# Tuning a minibinder against a four helix bundle protein

The target is a four helix bundle protein with this sequence: MNPEAMKGRTKNFAIEIIKLCRILPKNQESKLISNQLFRAGTSVAANYRAACRARSRADFISKMGIVEEEADEGLFWLELIEELELCKNTLIPQLLKEGNEILSIVVSSINTARKNK

The starting minibinder has this sequence: MTPEERAELRRRLAREEVARLSRRMRPLIKRILDRQKAAEAALAAGELPPEARPAVRAELGALFRRAIEIYLQQRRRIRRAYAQ

Predicted structure:
Amino acid sequence: MNPEAMKGRTKNFAIEIIKLCRILPKNQESKLISNQLFRAGTSVAANYRAACRARSRADFISKMGIVEEEADEGLFWLELIEELELCKNTLIPQLLKEGNEILSIVVSSINTARKNK
Amino acid sequence: MTPEERAELRRRLAREEVARLSRRMRPLIKRILDRQKAAEAALAAGELPPEARPAVRAELGALFRRAIEIYLQQRRRIRRAYAQ
Repeated sequence: MNPEAMKGRTKNFAIEIIKLCRILPKNQESKLISNQLFRAGTSVAANYRAACRARSRADFISKMGIVEEEADEGLFWLELIEELELCKNTLIPQLLKEGNEILSIVVSSINTARKNK
Repeated sequence: MTPEERAELRRRLAREEVARLSRRMRPLIKRILDRQKAAEAALAAGELPPEARPAVRAELGALFRRAIEIYLQQRRRIRRAYAQ
């Protein structure tokens, strides 16, 4: 996966997370989860974009570490939404699949960057 | 073990510990939400007086927020412990 394609994927991931957040129920619990999911999902895209502009290998690894953290957190919220059946929508399984793929690519990118001195 | 291999091991261990945290926290969070659903159903059915709604919502809402806070706090602690 080239960096430009990944920028597009992470941006679309964030957009689809925003769409899901808009359709979650408006009760207190769903709003709390929605706010956390929104923050984590948008942070994935923003930090991946920042990683693409990294000025050093160390800076890249640092930014990608943030992407890894936020992607994993976003997956927790998505899994909670699914398990608690807060909403039924095809976006949920789609976002779980895409989030896991993004996480795998990010972990692999970090490992590659550390090996390529 | 190289520094790179050690760093990857630390990330892997952190992910495993976060996964264990998630498995522990999910059933707790589910029980709180099930209690909230049951309470809302009882209010709608007239089995609880309407006057009880604010206190019931406040108590269960506080439990839910606390469970989420614990998850976030423990998640940060785990990540910090493995980052050096």

Nothing here is measured: every structure and every outcome is a computed prediction.

## Binder helix 2 and the target's acidic patch

Round 1 tries R75K, which is predicted to reduce affinity compared with the starting design, our first incumbent. On binder helix 2, Arg75 forms salt bridges with target Glu69 and Asp72, hydrogen bonds to the Glu69 backbone, and lies against Asp72 and Glu73. Lysine instead pairs with target Glu73 and hydrogen bonds to target Gln36, close to the like charge of Arg39. The whole binder shifts, and its Arg15 and Ser22 lose their holds on target Glu68 and Phe76.

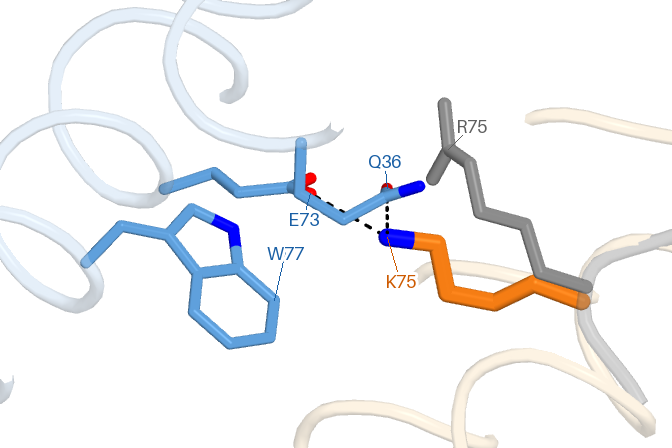
R75K with the old binder laid onto the new pose, showing the old side chain in gray, the new one in orange, and target Gln36, Glu73 and Trp77 in blue. In every panel, a dashed line is a polar contact in that particular model; a bond that most other predictions lack is treated as absent in the text.

In round 2, the predicted affinity of the R75Q variant declines sharply. Glutamine only grazes target Glu73, and the salt bridges at this position disappear. A shorter, neutral side chain seems a poor partner for a cluster of carboxylates.

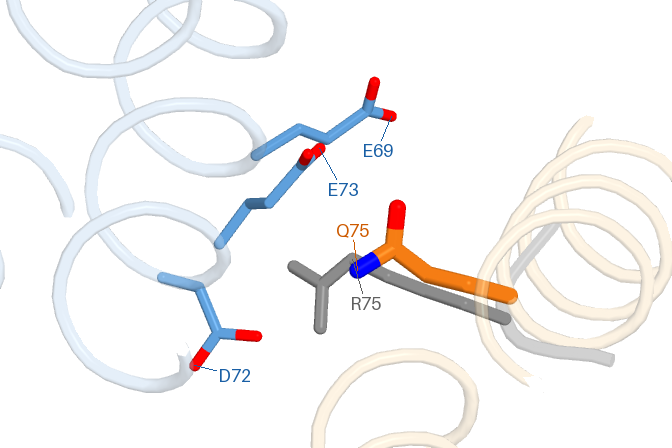
R75Q beside target Glu69, Asp72 and Glu73.

When round 3 introduces R75H, modelled binding is greatly weakened. The binder cannot be placed reliably, so there are no new contacts to read. Taken together, these substitutions suggest that the patch needs arginine's reach and its broad, charged guanidinium group. Arg75 stays.

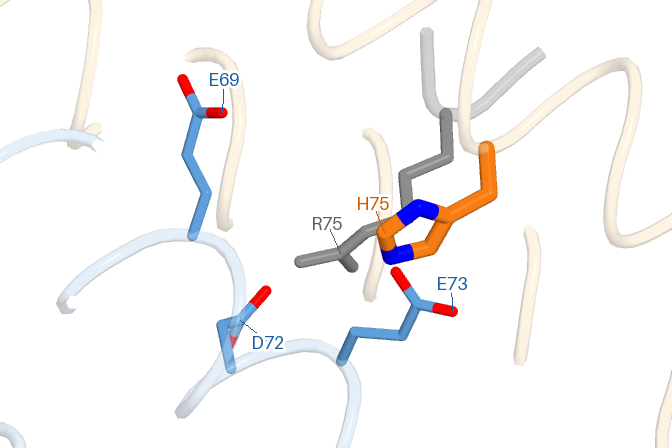
R75H with target Glu69, Asp72 and Glu73.

Round 4's mutation, L72Q, is expected to leave the design an equally good binder. Binder Leu72 rests on target Trp77, whereas glutamine hydrogen bonds to target Gln36 and Glu73. Elsewhere, binder Gln36 lets go of target Glu29, and binder Arg26 stops leaning on target Glu79. The gains and losses may cancel, and the incumbent keeps leucine.

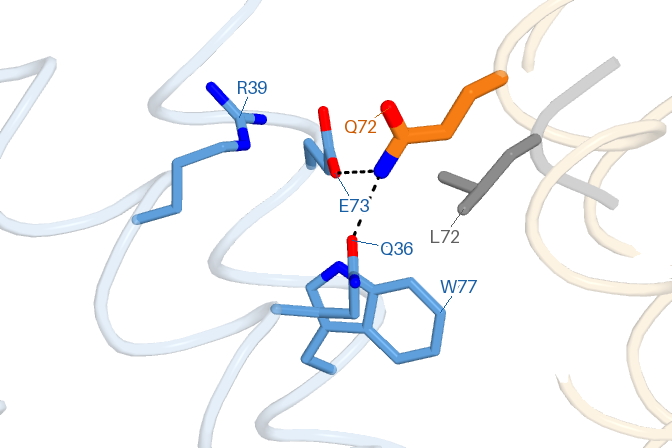
L72Q among target Gln36, Arg39, Glu73 and Trp77.

## Around target Glu29 and Trp77

In round 5, Q36R makes the predicted interaction stronger. Gln36, on binder helix 1, touches target Glu29 and hydrogen bonds to it. Arginine keeps the packing and turns the hydrogen bond into a salt bridge. A positive partner for this carboxylate, which has none from the binder so far, plausibly accounts for the gain. Q36R joins the incumbent.

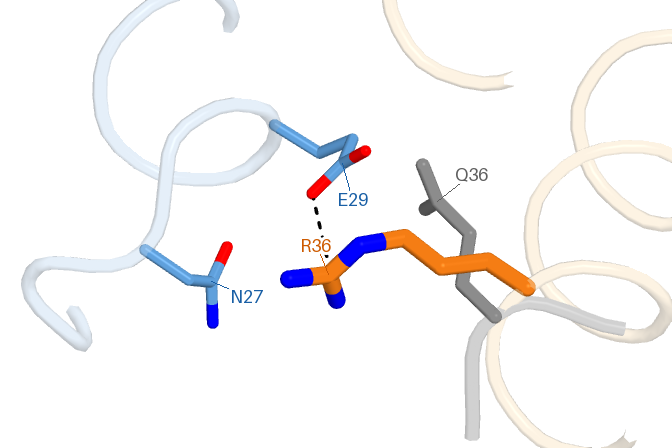
Q36R next to target Asn27 and Glu29.

Against this new incumbent, round 6's I68Y variant ranks far lower for predicted binding. Ile68, on binder helix 2, nestles against target Leu32 and Trp77. Tyrosine keeps those neighbors and adds a hydrogen bond to target Gln36, but binder Arg75 loses its bonds to target Asp72 and the Glu69 backbone. The larger ring probably disturbs how the helix sits, at a cost that the new hydrogen bond cannot repay.

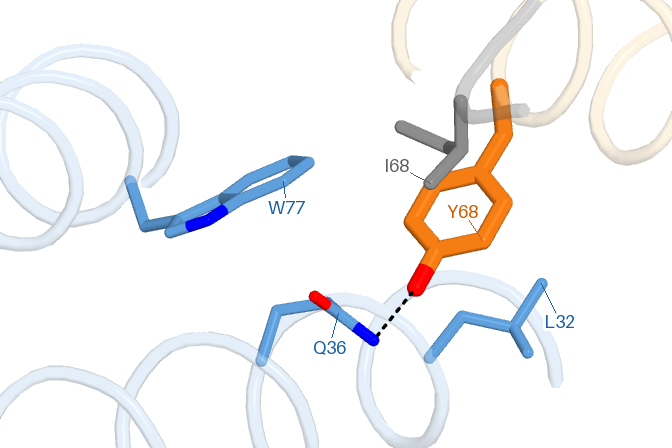
I68Y with target Leu32, Gln36 and Trp77.

Round 7 brings L72F, which is predicted to reduce affinity severely. In the incumbent, binder Leu72 touches target Gln36 and Trp77, while phenylalanine meets Glu73 and Trp77. The neighboring binder Tyr71 comes off Trp77, although binder Arg79 gains a salt bridge to target Asp72. Since glutamine is tolerated here, the trouble is likely the bulk of a rigid ring.

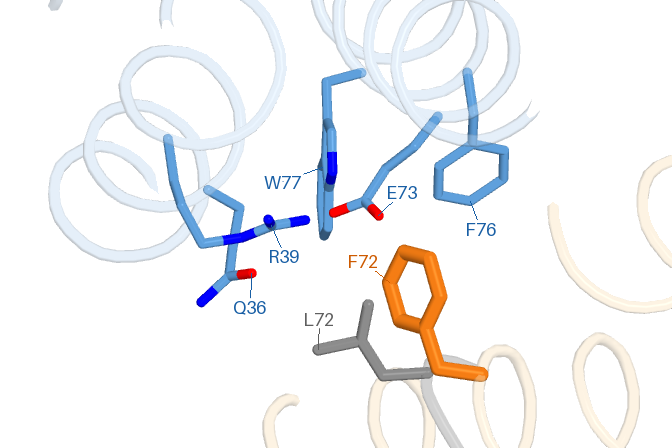
L72F among target Gln36, Arg39, Glu73, Phe76 and Trp77.

## The edges of the interface

For K37A, in round 8, computed affinity holds steady. Lys37 on binder helix 1 only brushes target Leu84, and alanine makes no lasting contact. There is apparently little to lose here, and the incumbent is unchanged.

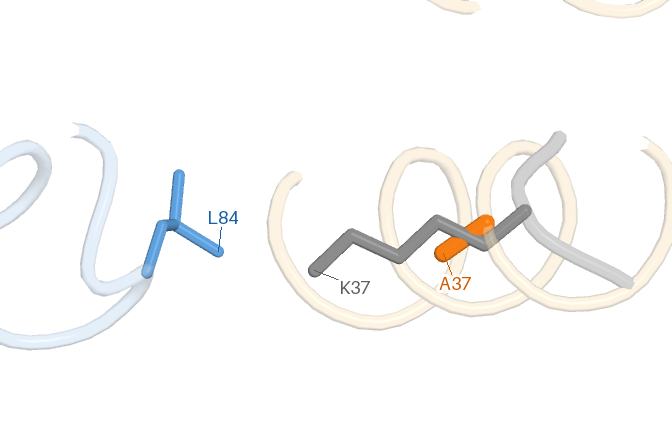
K37A near target Leu84.

With R79K introduced in round 9, predicted binding is much weaker. Arg79, on binder helix 2, lies against target Glu69, and lysine keeps that contact and even adds a salt bridge. The losses appear elsewhere: binder Arg75 gives up its salt bridge to target Asp72, binder Leu72 leaves target Trp77, and binder Leu33 leaves target Glu29. These indirect changes may explain a drop that the local contacts do not.

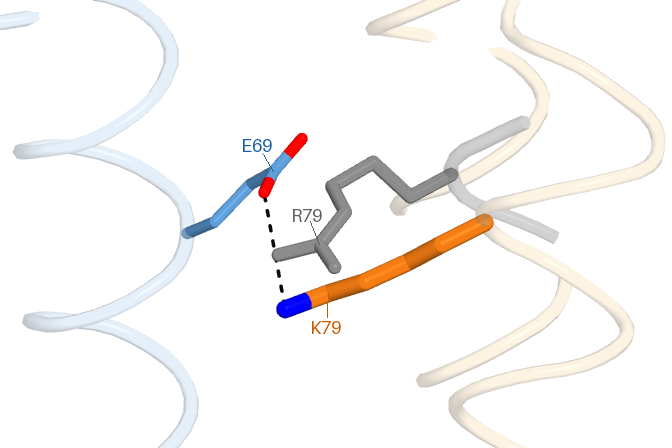
R79K beside target Glu69.

In round 10, R53Y yields what is predicted to be a stronger binder. Neither arginine nor tyrosine at this helix 2 position stays in touch with the target. A turn away, however, binder Arg57 gains a salt bridge to target Glu29. The benefit may be indirect, though the contacts do not show how the mutation would bring it about. R53Y is carried forward with Q36R.

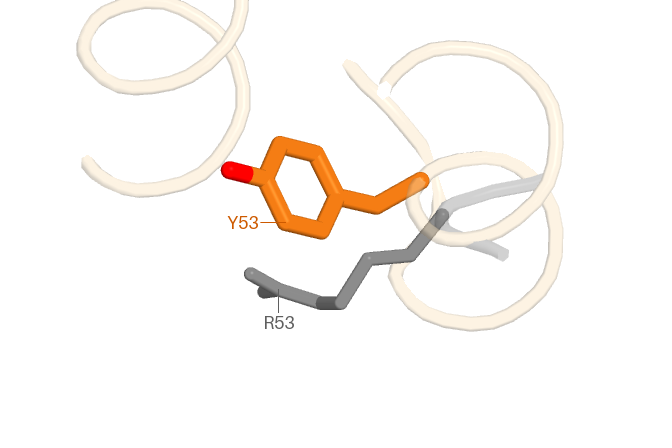
R53Y, with no target residue close enough to be drawn.

## Binder helix 1 near target Glu68

Relative to the incumbent, round 11's R15I makes the modelled interaction neither stronger nor weaker. Binder Arg15 forms a salt bridge with target Glu68, which isoleucine hardly reaches, and binder Glu4 also slips off target Arg114. The bridge looks dispensable, perhaps because binder Arg11 pairs with Glu68 too. The mutation is not kept.

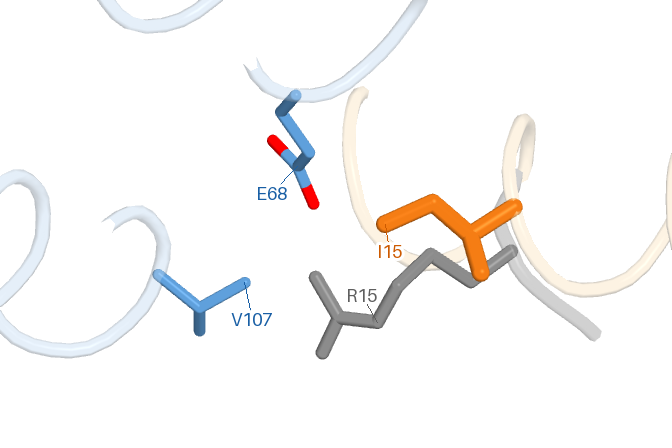
R15I with target Glu68 and Val107.

In round 12, the R11K variant ranks level with the incumbent for predicted binding. Binder Arg11 pairs with target Glu68 while sitting near the positive charge of target Arg114. Lysine pairs with target Glu69 instead, and binder Lys30 picks up a contact with target Glu83. Swapping acidic partners appears to be an even trade, and Arg11 remains.

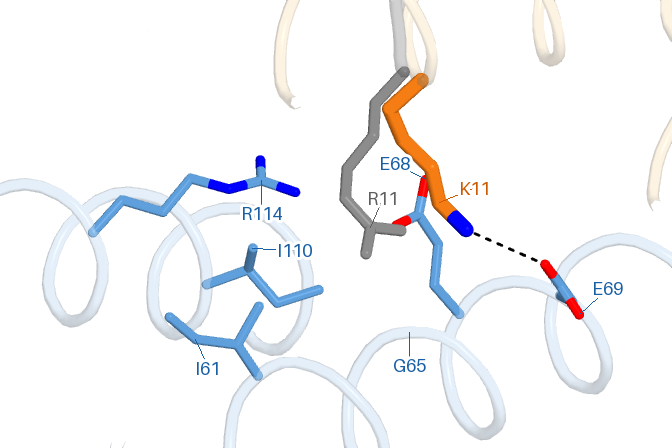
R11K among target residues including Glu68, Glu69, Ile110 and Arg114.

## Target Leu84, Leu32 and Asn111

Round 13 tests L33Y, which is predicted to enhance affinity. Leu33, on binder helix 1, sits against target Glu29 and Leu84. Tyrosine keeps these contacts and extends to target Leu86. Around it, binder Phe64 now meets target Leu84, and binder Lys30 meets target Glu83. The ring seems to fill available space and tighten the nearby packing. L33Y enters the incumbent alongside Q36R and R53Y.

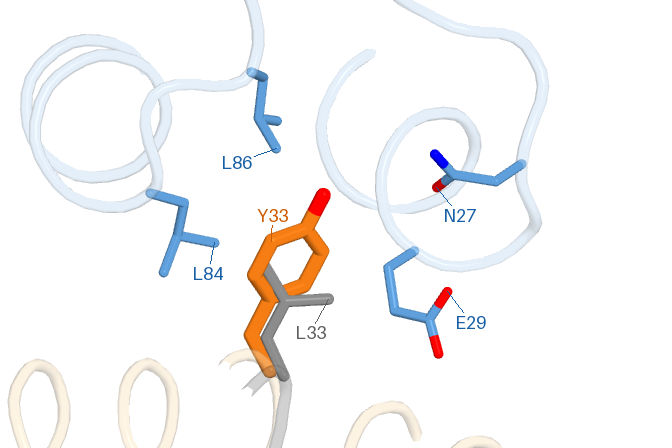
L33Y with target Asn27, Glu29, Leu84 and Leu86.

For round 14's R65Q variant, expected affinity stays about the same. Arg65 on binder helix 2 leans on target Leu32, and glutamine does likewise. That contact probably depends on the side chain's carbon stem more than on its charge. The incumbent retains arginine.

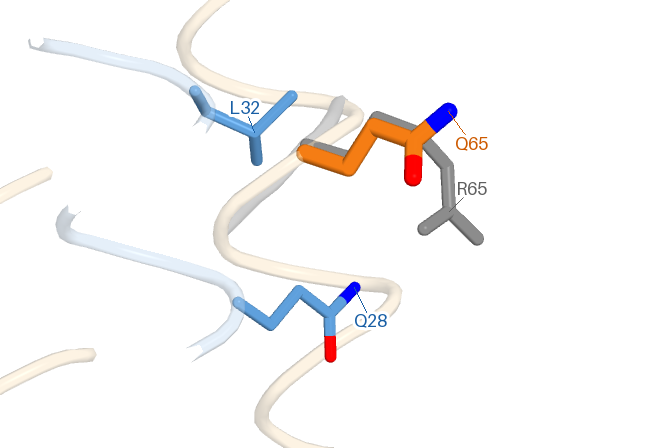
R65Q beside target Gln28 and Leu32.

When E8R goes into the incumbent in round 15, predicted binding is essentially unchanged. Glu8, early in binder helix 1, rests against target Asn111, while arginine only skims Asn111 and Lys115. Tolerance of a full charge reversal suggests that this position contributes little, and Glu8 stays.

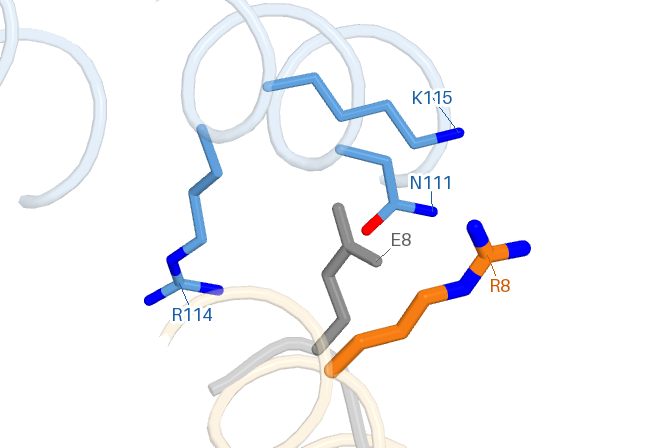
E8R near target Asn111, Arg114 and Lys115.

## Facing target Glu29 and Glu69

Round 16's F64N leaves the design a far weaker binder in the prediction. Phe64, on binder helix 2, is surrounded by target Glu29, Leu32, Ile33 and Leu84. Asparagine manages only a glancing touch on Glu29, although binder Ile68 gains a contact with target Leu32. A small polar amide presumably cannot cover this mostly hydrophobic surface as the ring does.

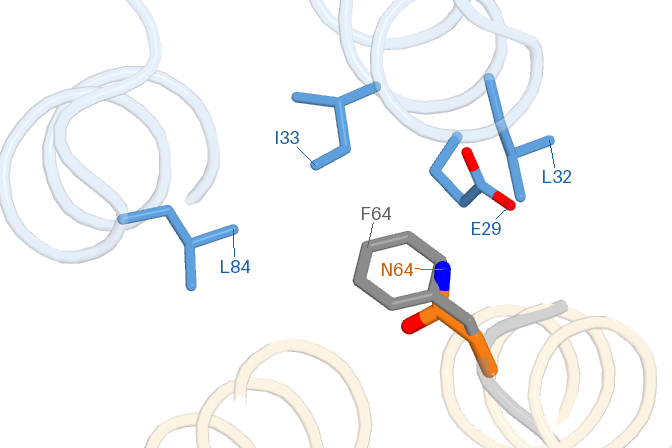
F64N among target Glu29, Leu32, Ile33 and Leu84.

In round 17, R79Y makes no clear difference to the computed strength of the interaction. In this incumbent, binder Arg79 lies against target Glu69 and forms a salt bridge with Asp72. Tyrosine keeps only the packing, while distant binder Glu8 gains a hydrogen bond to target Asn111. Set beside the lysine result, this suggests that positive charge is neither necessary nor sufficient here. Arg79 is retained.

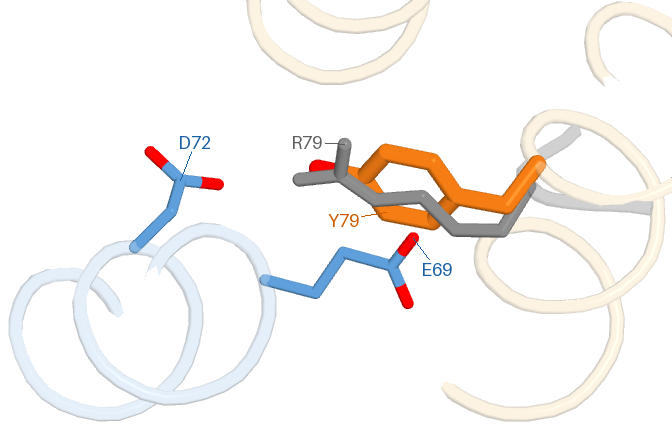
R79Y beside target Glu69 and Asp72.

Benchmarked against the incumbent, round 18's R36H variant ranks about equally for predicted binding. Binder Arg36 has a salt bridge to target Glu29, which histidine scarcely contacts. Arginine helped in round 5, but binder Arg57 has since come to pair with Glu29 as well, which may make Arg36 less important. The incumbent stands.

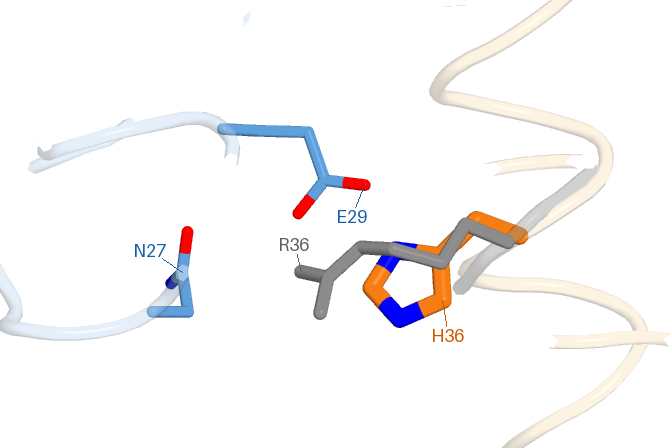
R36H next to target Asn27 and Glu29.

## The whole interface

The best design overall carries L33Y, Q36R and R53Y, and it is predicted to bind far better than the start, with a confidently modelled interface.

Its sequence is: MTPEERAELRRRLAREEVARLSRRMRPLIKRIYDRRKAAEAALAAGELPPEAYPAVRAELGALFRRAIEIYLQQRRRIRRAYAQ

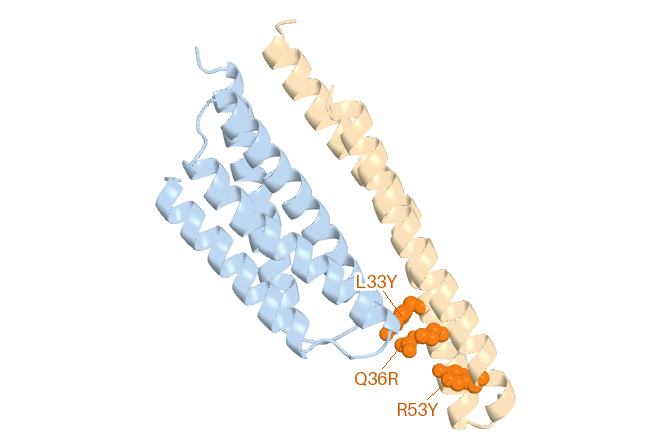
The final complex, with the target in pale blue, the binder in pale orange, and the side chains that differ from the start as orange spheres.

So what does this target want? The predictions favor a charged anchor and a hydrophobic one, both on binder helix 2. Position 75 calls for arginine to engage target Glu69, Asp72 and Glu73, and lysine, glutamine and histidine all fall short. Position 64 calls for a large hydrophobic side chain such as phenylalanine over target Leu32, Ile33 and Leu84.

Near that hydrophobic anchor, the predictions favor tyrosine at binder position 33, reaching target Leu84 and Leu86. They also favor a positive partner for target Glu29, supplied by binder Arg36 or by Arg57, whose salt bridge appears with Tyr53. Binder positions 8, 11, 15, 37 and 65 are more forgiving, at least for the single mutations tried.

Around target Trp77, the predictions favor moderate size on either side of binder Tyr71: isoleucine at 68, and leucine or glutamine at 72. On the binder, they argue against aromatic rings at 68 and 72, a small polar residue at 64, and lysine in place of arginine at 75 or 79, however conservative that swap may look.